The starting design is a 126-residue nanobody (VHH) modelled against the bacterial UPF0297 protein Csac_1773. All structures and binding effects here are computed, and none has been measured.

Target sequence: MNDKTQHFSFDDAMEKKVKEILSEVYSALKEKGYNPIAQLVGYLISGDPTYITNHKNARSIIRRIERDEILEEIVKFYIDHNIE

Starting nanobody: QVQLQESGGGLVAAGGSLRLSCAASGNLFSISALGWYRQAPGKERELVASIWTSGLTSYADSVKGRFTISRDNAKNTVYLAMASLKPEDTAVYYCAARKRLPPGRVPTSGDERNYWGQGTQVTVSS

Co-folded model of the target and the binder:
């Protein structure tokens, strides 16, 4: 049986990083009393990092990944888990 | 439309160090990441380290703590510093660049999404 299923790739690396970063940013936004979905959507649409709190360096953290890479992962996840 | 040229491969004793370089040229705005894959004899190519345009880095578990990826933006060059080398690190190492998704059209994921260098052999002797 060929070994065709589990090799680490750029796609795997980015998926993992987006998950880690969004988890950290979500937690920071909740702790400051924001609606995390609203703030993340505002950031993704506008590119304005002030939608993301400075709390726990969340603003700096989310800027480590470009918005198009975040959007790609979110769309991919939704399609893979919710659409056939 | 992106060219990648590796250098720095060679023969090194176990426990030794080696530094690979990858010079990138062409339309660098069309890529989102640079990195190093390796392919050992009889195995599929696998990513060992990546660096994204923002400076974000990632490593395969098998090389964490031993390998370090870095980038010199002035030279458009990516480096892989390899330390504490083991015989199982023996492979052809390929520089790769991840294509940014253009509006409306994207290649399939996997190796078809990447620009590839020609590869450089790293051999770790016991």
């Amino acid at each position: 049986m060929n070994d065709k299923t589990q090799h680490f790739s750029f796609d795997d690396a980015m998926e993992k990083k987006v998950k880690e970063i969004l988890s950290e940013v979500y937690s920071a936004l909740k702790e400051k009393g924001y609606n995390p979905i609203a703030q993340l959507v505002g950031y993704l649409i506008s590119g304005d990092p002030t939608y993301i709190t400075n709390h726990k360096n969340a603003r700096s953290i989310i800027r480590r990944i470009e918005r198009d890479e975040i959007l790609e992962e979110i769309v991919k996840f939704y399609i893979d888990h919710n659409i056939e | 439309q992106v060219q990648l040229q590796e250098s720095g491969g060679g023969l090194v004793a176990a426990g030794g160090s080696l530094r690979l370089s990858c010079a990138a040229s062409g339309n660098l705005f069309s890529i989102s990441a640079l990195g190093w894959y390796r392919q050992a004899p009889g195995k599929e190519r696998e990513l060992v380290a990546s660096i994204w345009t923002s400076g974000l880095t990632s490593y395969a578990d098998s090389v964490k703590g031993r390998f370090t990826i870095s980038r010199d933006n002035a030279k458009n060059t990516v480096y892989l510093a390899m330390a504490s080398l083991k015989p199982e690190d023996t492979a052809v190492y390929y520089c790769a660049a991840r294509k940014r998704l253009p509006p409306g059209r994207v290649p399939t994921s996997g190796d078809e999404r990447n620009y590839w260098g020609q590869g450089t052999q790293v051999t770790v002797s016991s």

Residues are numbered sequentially along each chain, without an antibody numbering scheme. The nanobody gathers Ala33, Tyr37, Leu47, Ser50, Trp52, Ala96, Arg98 and Asn114 around the target's Phe10. Arginines in its CDR3 loop face the acidic target residues Asp11, Glu66, Asp68, Glu69 and Glu72, while CDR2 reaches target Lys17, Arg64 and Glu66.

Each candidate carries replacements in the binder and is compared with the parent sequence, meaning the best design so far.

## Candidate 1: positions 52 and 109

Trp52 goes to Glu and Ser109 to Leu. In CDR2, Trp52 rests against target Phe10 and Met14, while Ser109 in CDR3 has no lasting contact. Compared with the parent sequence, the pair produces looser predicted binding.

No reliable pose emerges, so new contacts cannot be read. A charged carboxylate is probably a poor substitute for a broad ring on this hydrophobic patch.

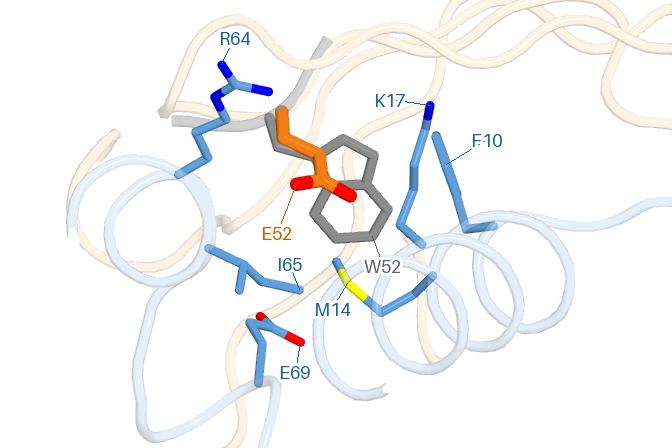
Trp52 to Glu near target Phe10 and Met14, with the old side chain gray, the new one orange and target residues blue. Throughout, dashed lines are the polar contacts of just the one model drawn; the text counts only contacts that most of the models share.

## Candidate 2: positions 96, 98, 100 and 101

CDR3 takes Ala96 to Arg, Arg98 to Gly, Arg100 to Asn and Leu101 to Phe. Ala96 and Arg98 touch target Phe10, and Leu101 touches Glu72. Arg98 also forms salt bridges with target Asp11, Glu69 and Glu72, as Arg100 does with Glu66 and Asp68.

The resulting binder is predicted to grip less firmly than the parent, and its placement is uncertain. An arginine at 96 apparently cannot make up for those removed from the acidic patch.

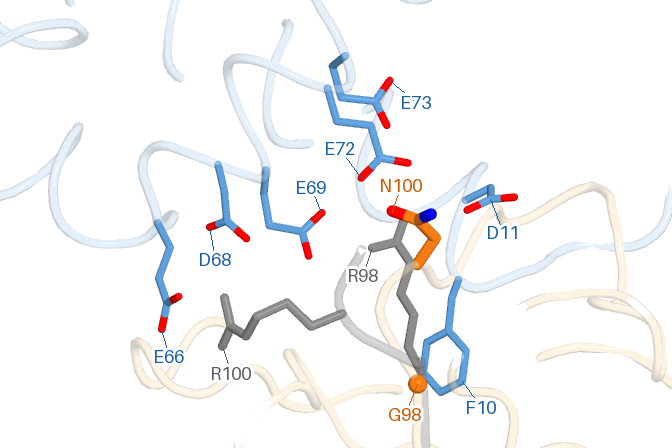
Arg98 to Gly and Arg100 to Asn, overlaid on the parent's pose near target Asp11, Glu66, Asp68, Glu69 and Glu72.

## Candidate 3: positions 97, 113 and 114

Also in CDR3, Ala97 goes to Tyr, Arg113 to Leu and Asn114 to Ile. Ala97 grazes target Phe10, Asn114 lies against it, and Arg113 pairs with target Glu72. Predicted binding deteriorates relative to the parent.

The complex is too uncertain to inspect. Leucine cannot form the salt bridge, and tyrosine may crowd the space beside Phe10.

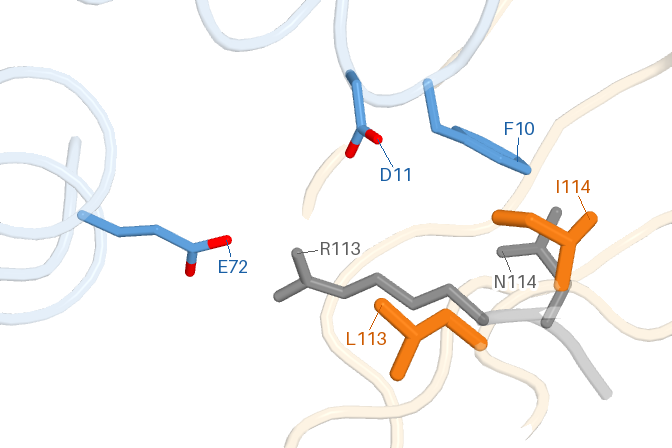
Asn114 to Ile and Arg113 to Leu near target Phe10, Asp11 and Glu72.

## Candidate 4: positions 34, 100, 113 and 114

The replacements are Leu34 to Val, Arg100 to Glu, Arg113 to Asn and Asn114 to Phe. Leu34 in CDR1 brushes target Phe10, Asn114 sits against it, and both arginines bridge to target acids. The prediction is a binder likely looser than the parent.

It settles into no clear pose. Charge reversal is a plausible cause, since Glu100 would face the like charges of target Glu66 and Asp68.

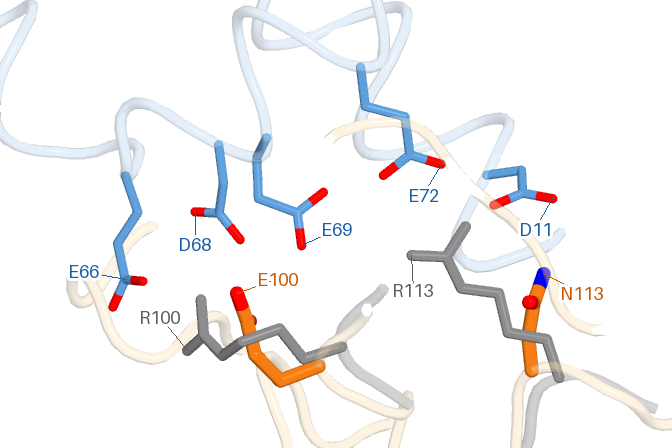
Arg113 to Asn and Arg100 to Glu, overlaid on the parent's pose near target Glu66, Asp68 and Glu72.

## Candidate 5: positions 50 and 98

Ser50 in CDR2 and Arg98 both contact target Phe10, with Arg98 also pairing with the nearby acids. Swap Ser50 to Glu and Arg98 to Phe, and the binder ends up weaker than the parent in the prediction.

Its docking is unresolved. The pair likely misplaces both chemistries, putting a charge beside the target's ring and a ring among its charges.

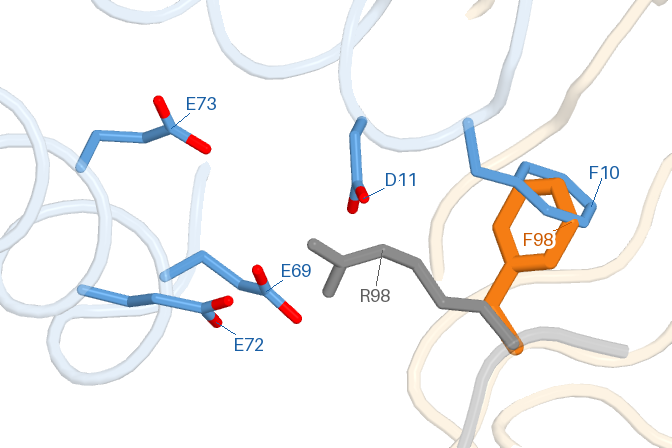
Arg98 to Phe, overlaid on the parent's pose among target Phe10, Asp11, Glu69 and Glu72.

## Candidate 6: positions 53, 58, 109 and 113

Thr53 goes to Lys, Ser58 to Pro, Ser109 to Asn and Arg113 to Tyr. In CDR2, Thr53 hydrogen-bonds to target Glu66, and Ser58 skims Phe8, Ala13 and Lys17. Ser109 has no regular partner, while Arg113 pairs with target Glu72. Together the replacements produce looser computed binding than the parent's.

No dependable pose results. Lysine might suit Glu66 by charge, but the lost arginine or proline's backbone constraint could outweigh any benefit.

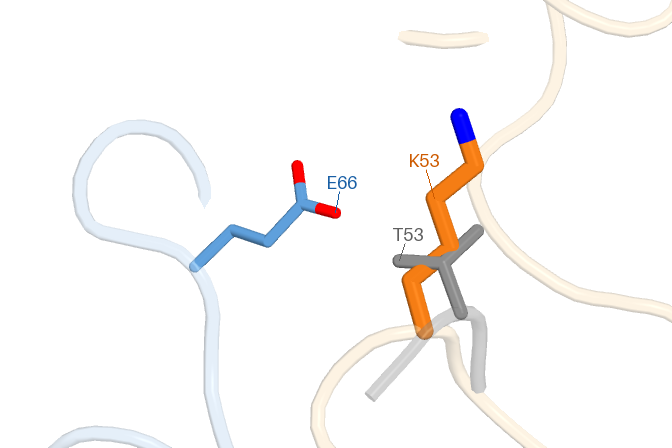
Thr53 to Lys, overlaid on the parent's pose beside target Glu66.

## Candidate 7: positions 54 and 105

Ser54 goes to Thr and Arg105 to Gly. Ser54 in CDR2 lies against target Arg64 and hydrogen-bonds to its backbone, while Arg105 in CDR3 makes no consistent contact. This yields a binder predicted to grip more firmly than the parent, and both replacements carry forward.

Thr54 keeps the hydrogen bond and also touches target Ile65. Threonine's extra methyl group plausibly adds packing without giving up the hydroxyl. Gly105 has no steady partner, though an indirect contribution is possible.

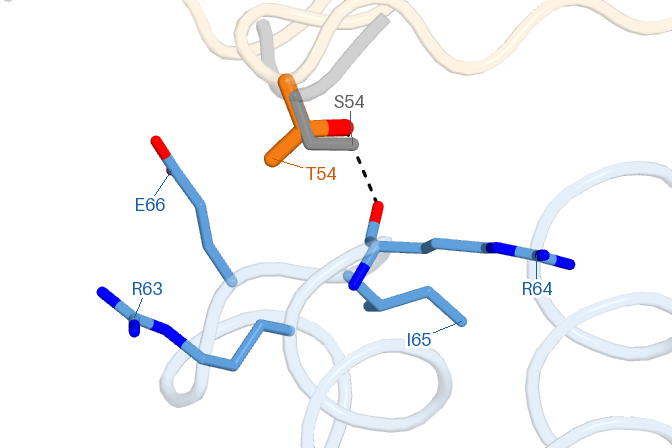
Ser54 to Thr beside target Arg63, Arg64, Ile65 and Glu66.

## Candidate 8: positions 53, 97, 100 and 114

The new parent receives Thr53 to Val, Ala97 to Val, Arg100 to Tyr and Asn114 to Ser. Thr53 and Arg100 share target Glu66, and Arg100 also reaches Asp68. Asn114 and, marginally, Ala97 touch target Phe10. Predicted binding deteriorates sharply against the parent.

The binder's position is poorly defined. Valine lacks threonine's hydroxyl and tyrosine lacks arginine's charge, so Glu66 probably loses its polar partners.

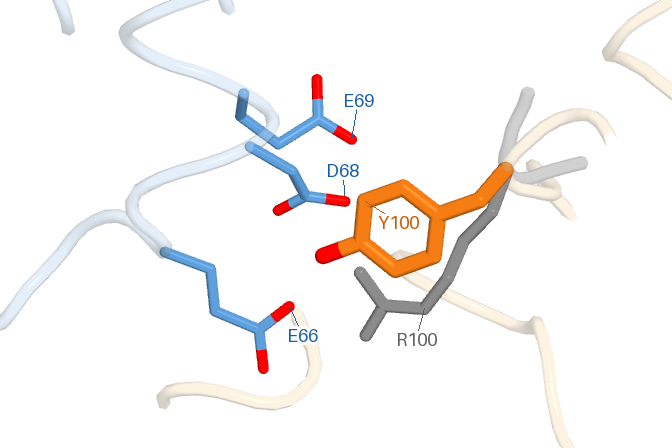
Arg100 to Tyr, overlaid on the parent's pose near target Glu66, Asp68 and Glu69.

## Candidate 9: positions 50, 98 and 110

Ser50 goes to Phe, Arg98 to Gly and Gly110 to Tyr. The first two flank target Phe10, with Arg98 bridging to the acids, while Gly110 in CDR3 has no stable contact. The modelled binder is likely far looser than the parent.

There is no trustworthy pose to examine. Glycine removes both the packing and the charge of Arg98, and phenylalanine at 50 may take up room the target's ring needs.

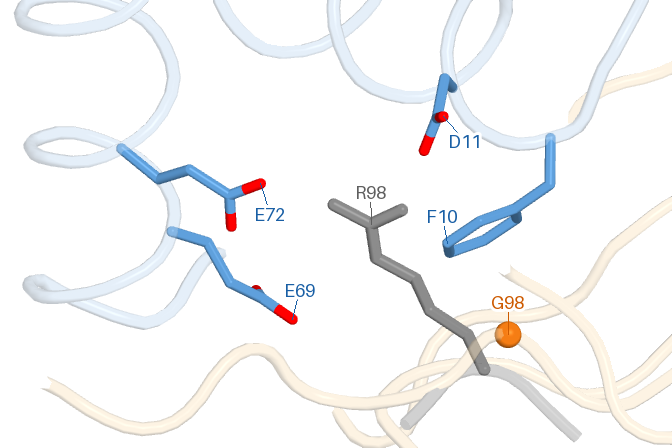
Arg98 to Gly near target Phe10, Asp11, Glu69 and Glu72.

## Candidate 10: positions 34, 102 and 108

Leu34 only grazes target Phe10, and Pro102 and Thr108 in CDR3 make no sustained contact. Swap Leu34 to Thr, Pro102 to Val and Thr108 to Val, and the predicted result is a stronger binder than the parent. All three carry forward.

Thr34 still just brushes Phe10, and neither valine engages the target steadily. Elsewhere, binder Ser32 gains packing against target Glu69. The loops may sit a little differently, but direct contacts do not explain the gain.

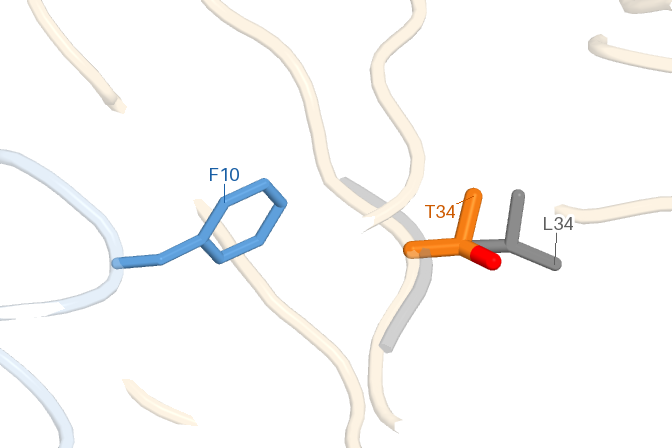
Leu34 to Thr near target Phe10.

## Candidate 11: positions 57 and 98

Thr57 goes to Ile and Arg98 to Ser. Thr57 in CDR2 skims target Lys17, while Arg98 lies against Phe10 and Glu69 and forms salt bridges with Asp11, Glu69 and Glu72. The pair produces much looser predicted binding than the parent's.

The pose becomes uncertain. Because Thr57 makes so little contact, losing Arg98 is the likelier cause: serine has neither its reach nor its charge.

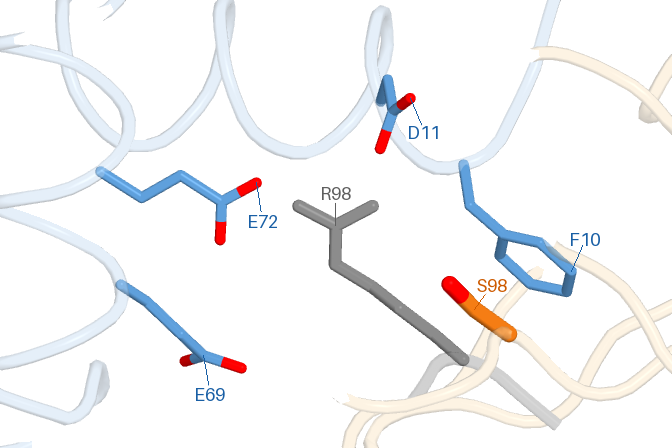
Arg98 to Ser near target Phe10, Asp11, Glu69 and Glu72.

## Candidate 12: positions 58, 99, 103 and 110

Ser58 goes to Asn, Lys99 to Arg, Pro103 to Leu and Gly110 to Ser. Ser58 lightly touches target Phe8, Ala13 and Lys17, and the three CDR3 residues have no regular partners. This yields a binder expected to grip more firmly than the parent, and all four carry forward.

Asn58 now rests against target Ala13, while the CDR3 replacements still make no steady contact. Binder Glu44 loses its hydrogen bond to target His7, and binder Leu56 loses contact with target Ile65. Asparagine's longer reach may help, though its share cannot be separated from the others'.

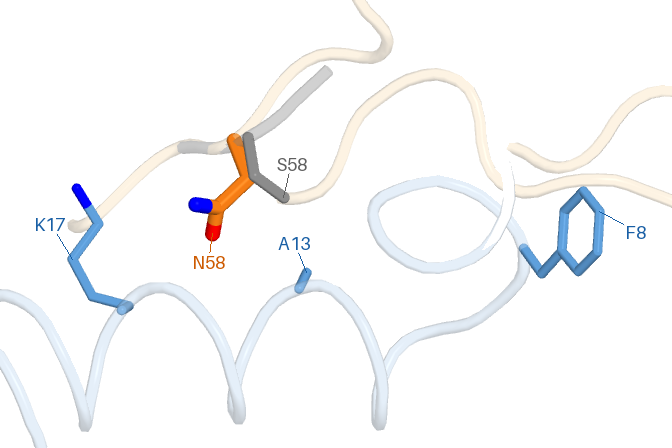
Ser58 to Asn near target Phe8, Ala13 and Lys17.

## Candidate 13: positions 35 and 97

Gly35 in CDR1 goes to Phe, and Ala97 goes to Leu. Both small residues make only glancing contact with target Phe10. Predicted binding falls far below the parent's.

No convincing arrangement emerges. Although both new side chains are hydrophobic, they probably overfill the space around Phe10 or disturb the nanobody's own packing.

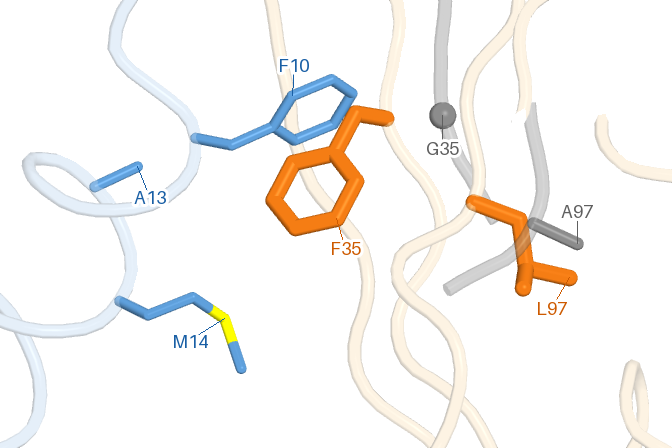
Gly35 to Phe and Ala97 to Leu near target Phe10, Ala13 and Met14.

## Candidate 14: positions 32, 52, 100 and 114

Ser32 goes to Met, Trp52 to Gly, Arg100 to Ile and Asn114 to Pro. Ser32 in CDR1 hydrogen-bonds to target Glu69, and Trp52 covers Phe10, Met14 and Glu69. Arg100 pairs with target Glu66 and Asp68, while Asn114 touches Phe10. By prediction, this binder is likely much looser than the parent.

It cannot be placed reliably, perhaps because it gives up aromatic packing and polar partners for the acids at once.

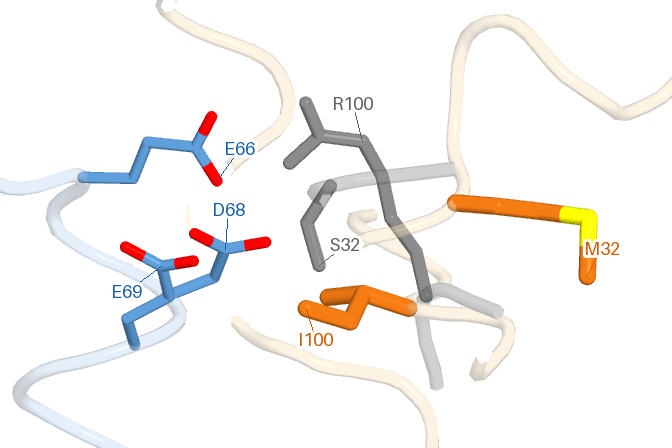
Arg100 to Ile and Ser32 to Met near target Glu66, Asp68 and Glu69.

## Candidate 15: positions 33, 100, 101 and 113

Ala33 in CDR1 touches target Phe10, and Leu101 touches Glu72. Arg100 bridges to target Glu66 and Asp68, and Arg113 now to both Asp11 and Glu72. Swap Ala33 to Trp, Arg100 to Ser, Leu101 to Phe and Arg113 to Lys, and the modelled binder ends up far weaker than the parent.

Its contacts are unresolved. Lysine preserves one charge, but serine drops another, and tryptophan may crowd Phe10.

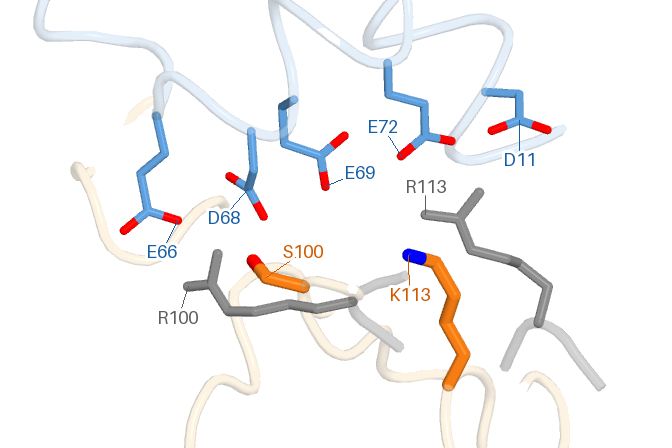
Arg100 to Ser and Arg113 to Lys, overlaid on the parent's pose near target Asp11, Glu66, Asp68 and Glu72.

## Candidate 16: positions 54, 98, 101 and 113

Thr54 goes to Gln, Arg98 to His, Leu101 to Tyr and Arg113 to Asn. Thr54 fits against target Arg64, Ile65 and Glu66, hydrogen-bonding to the Arg64 backbone. Leu101 and both arginines meet target Glu72, and the arginines also share Asp11. The set produces far looser computed binding than the parent's.

No clear pose appears. Histidine is mostly uncharged at neutral pH and asparagine is neutral, so the salt bridges probably disappear. Glutamine may also be too long for position 54.

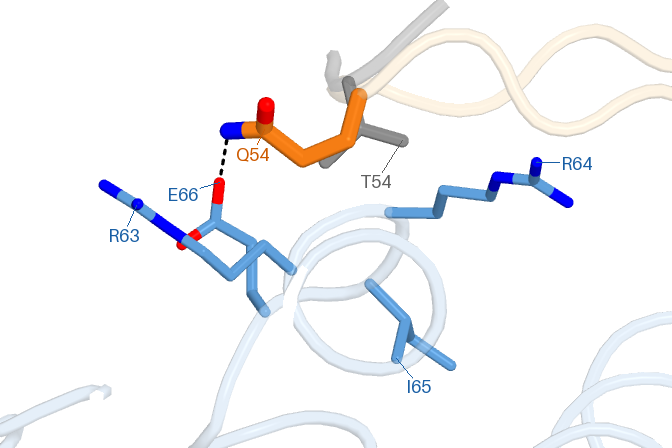
Thr54 to Gln beside target Arg63, Arg64, Ile65 and Glu66.

## Candidate 17: positions 35, 50, 56 and 113

Gly35 goes to Thr, Ser50 to Pro, Leu56 to Lys and Arg113 to Gly. Ser50 and, faintly, Gly35 touch target Phe10. Leu56 in CDR2 leans on target Lys17, and Arg113 pairs with Asp11 and Glu72. This yields a binder predicted to grip far less firmly than the parent.

Its placement is doubtful. Lys56 would face a like charge, proline may distort the strand, and glycine cannot form salt bridges.

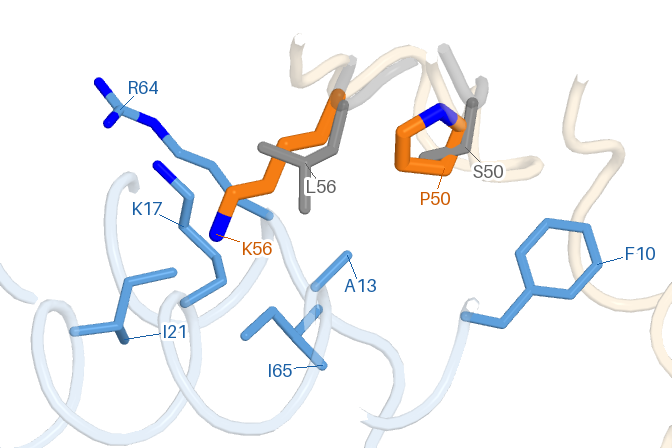
Leu56 to Lys and Ser50 to Pro, overlaid on the parent's pose near target Phe10, Ala13 and Lys17.

## What the predictions favor

The best design is candidate 12, which combines Leu34 to Thr, Ser54 to Thr, Ser58 to Asn, Lys99 to Arg, Pro102 to Val, Pro103 to Leu, Arg105 to Gly, Thr108 to Val and Gly110 to Ser. Its predicted binding is far better than the starting design's, with moderate confidence in the interface.

Final nanobody: QVQLQESGGGLVAAGGSLRLSCAASGNLFSISATGWYRQAPGKERELVASIWTTGLTNYADSVKGRFTISRDNAKNTVYLAMASLKPEDTAVYYCAARRRLVLGGVPVSSDERNYWGQGTQVTVSS

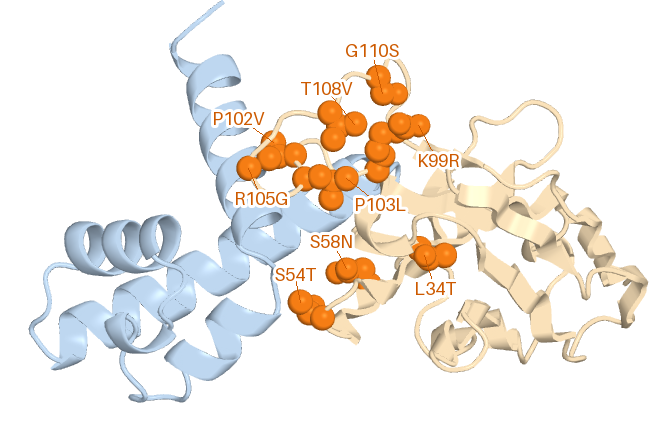
The final complex, with the target pale blue, the binder pale orange and side chains that differ from the start as orange spheres.

Every candidate changes several residues, so lessons about single positions remain inferences. Around target Phe10, the predictions favor keeping the binder's existing pocket: large side chains at Tyr37, Leu47 and Trp52, with small ones at Ala33, Gly35, Ser50, Ala96 and Ala97, and Asn114 alongside.

Against target Asp11, Glu66, Asp68, Glu69 and Glu72, they favor the long, positive side chains of binder Arg98, Arg100 and Arg113, supported by hydrogen bonds from Ser32 and Thr53. Every candidate that replaces one of these arginines is predicted to bind less well.

At the rim, the favored binder residues are compact, polar Thr54 beside target Arg64 and Ile65, Asn58 against target Ala13, and uncharged Leu56 by target Lys17. The predicted gains come with modest changes here and at positions with little direct contact. The predictions argue against adding bulk or charge to the Phe10 pocket, removing Trp52, and neutralizing or reversing the charges that face the acidic patch.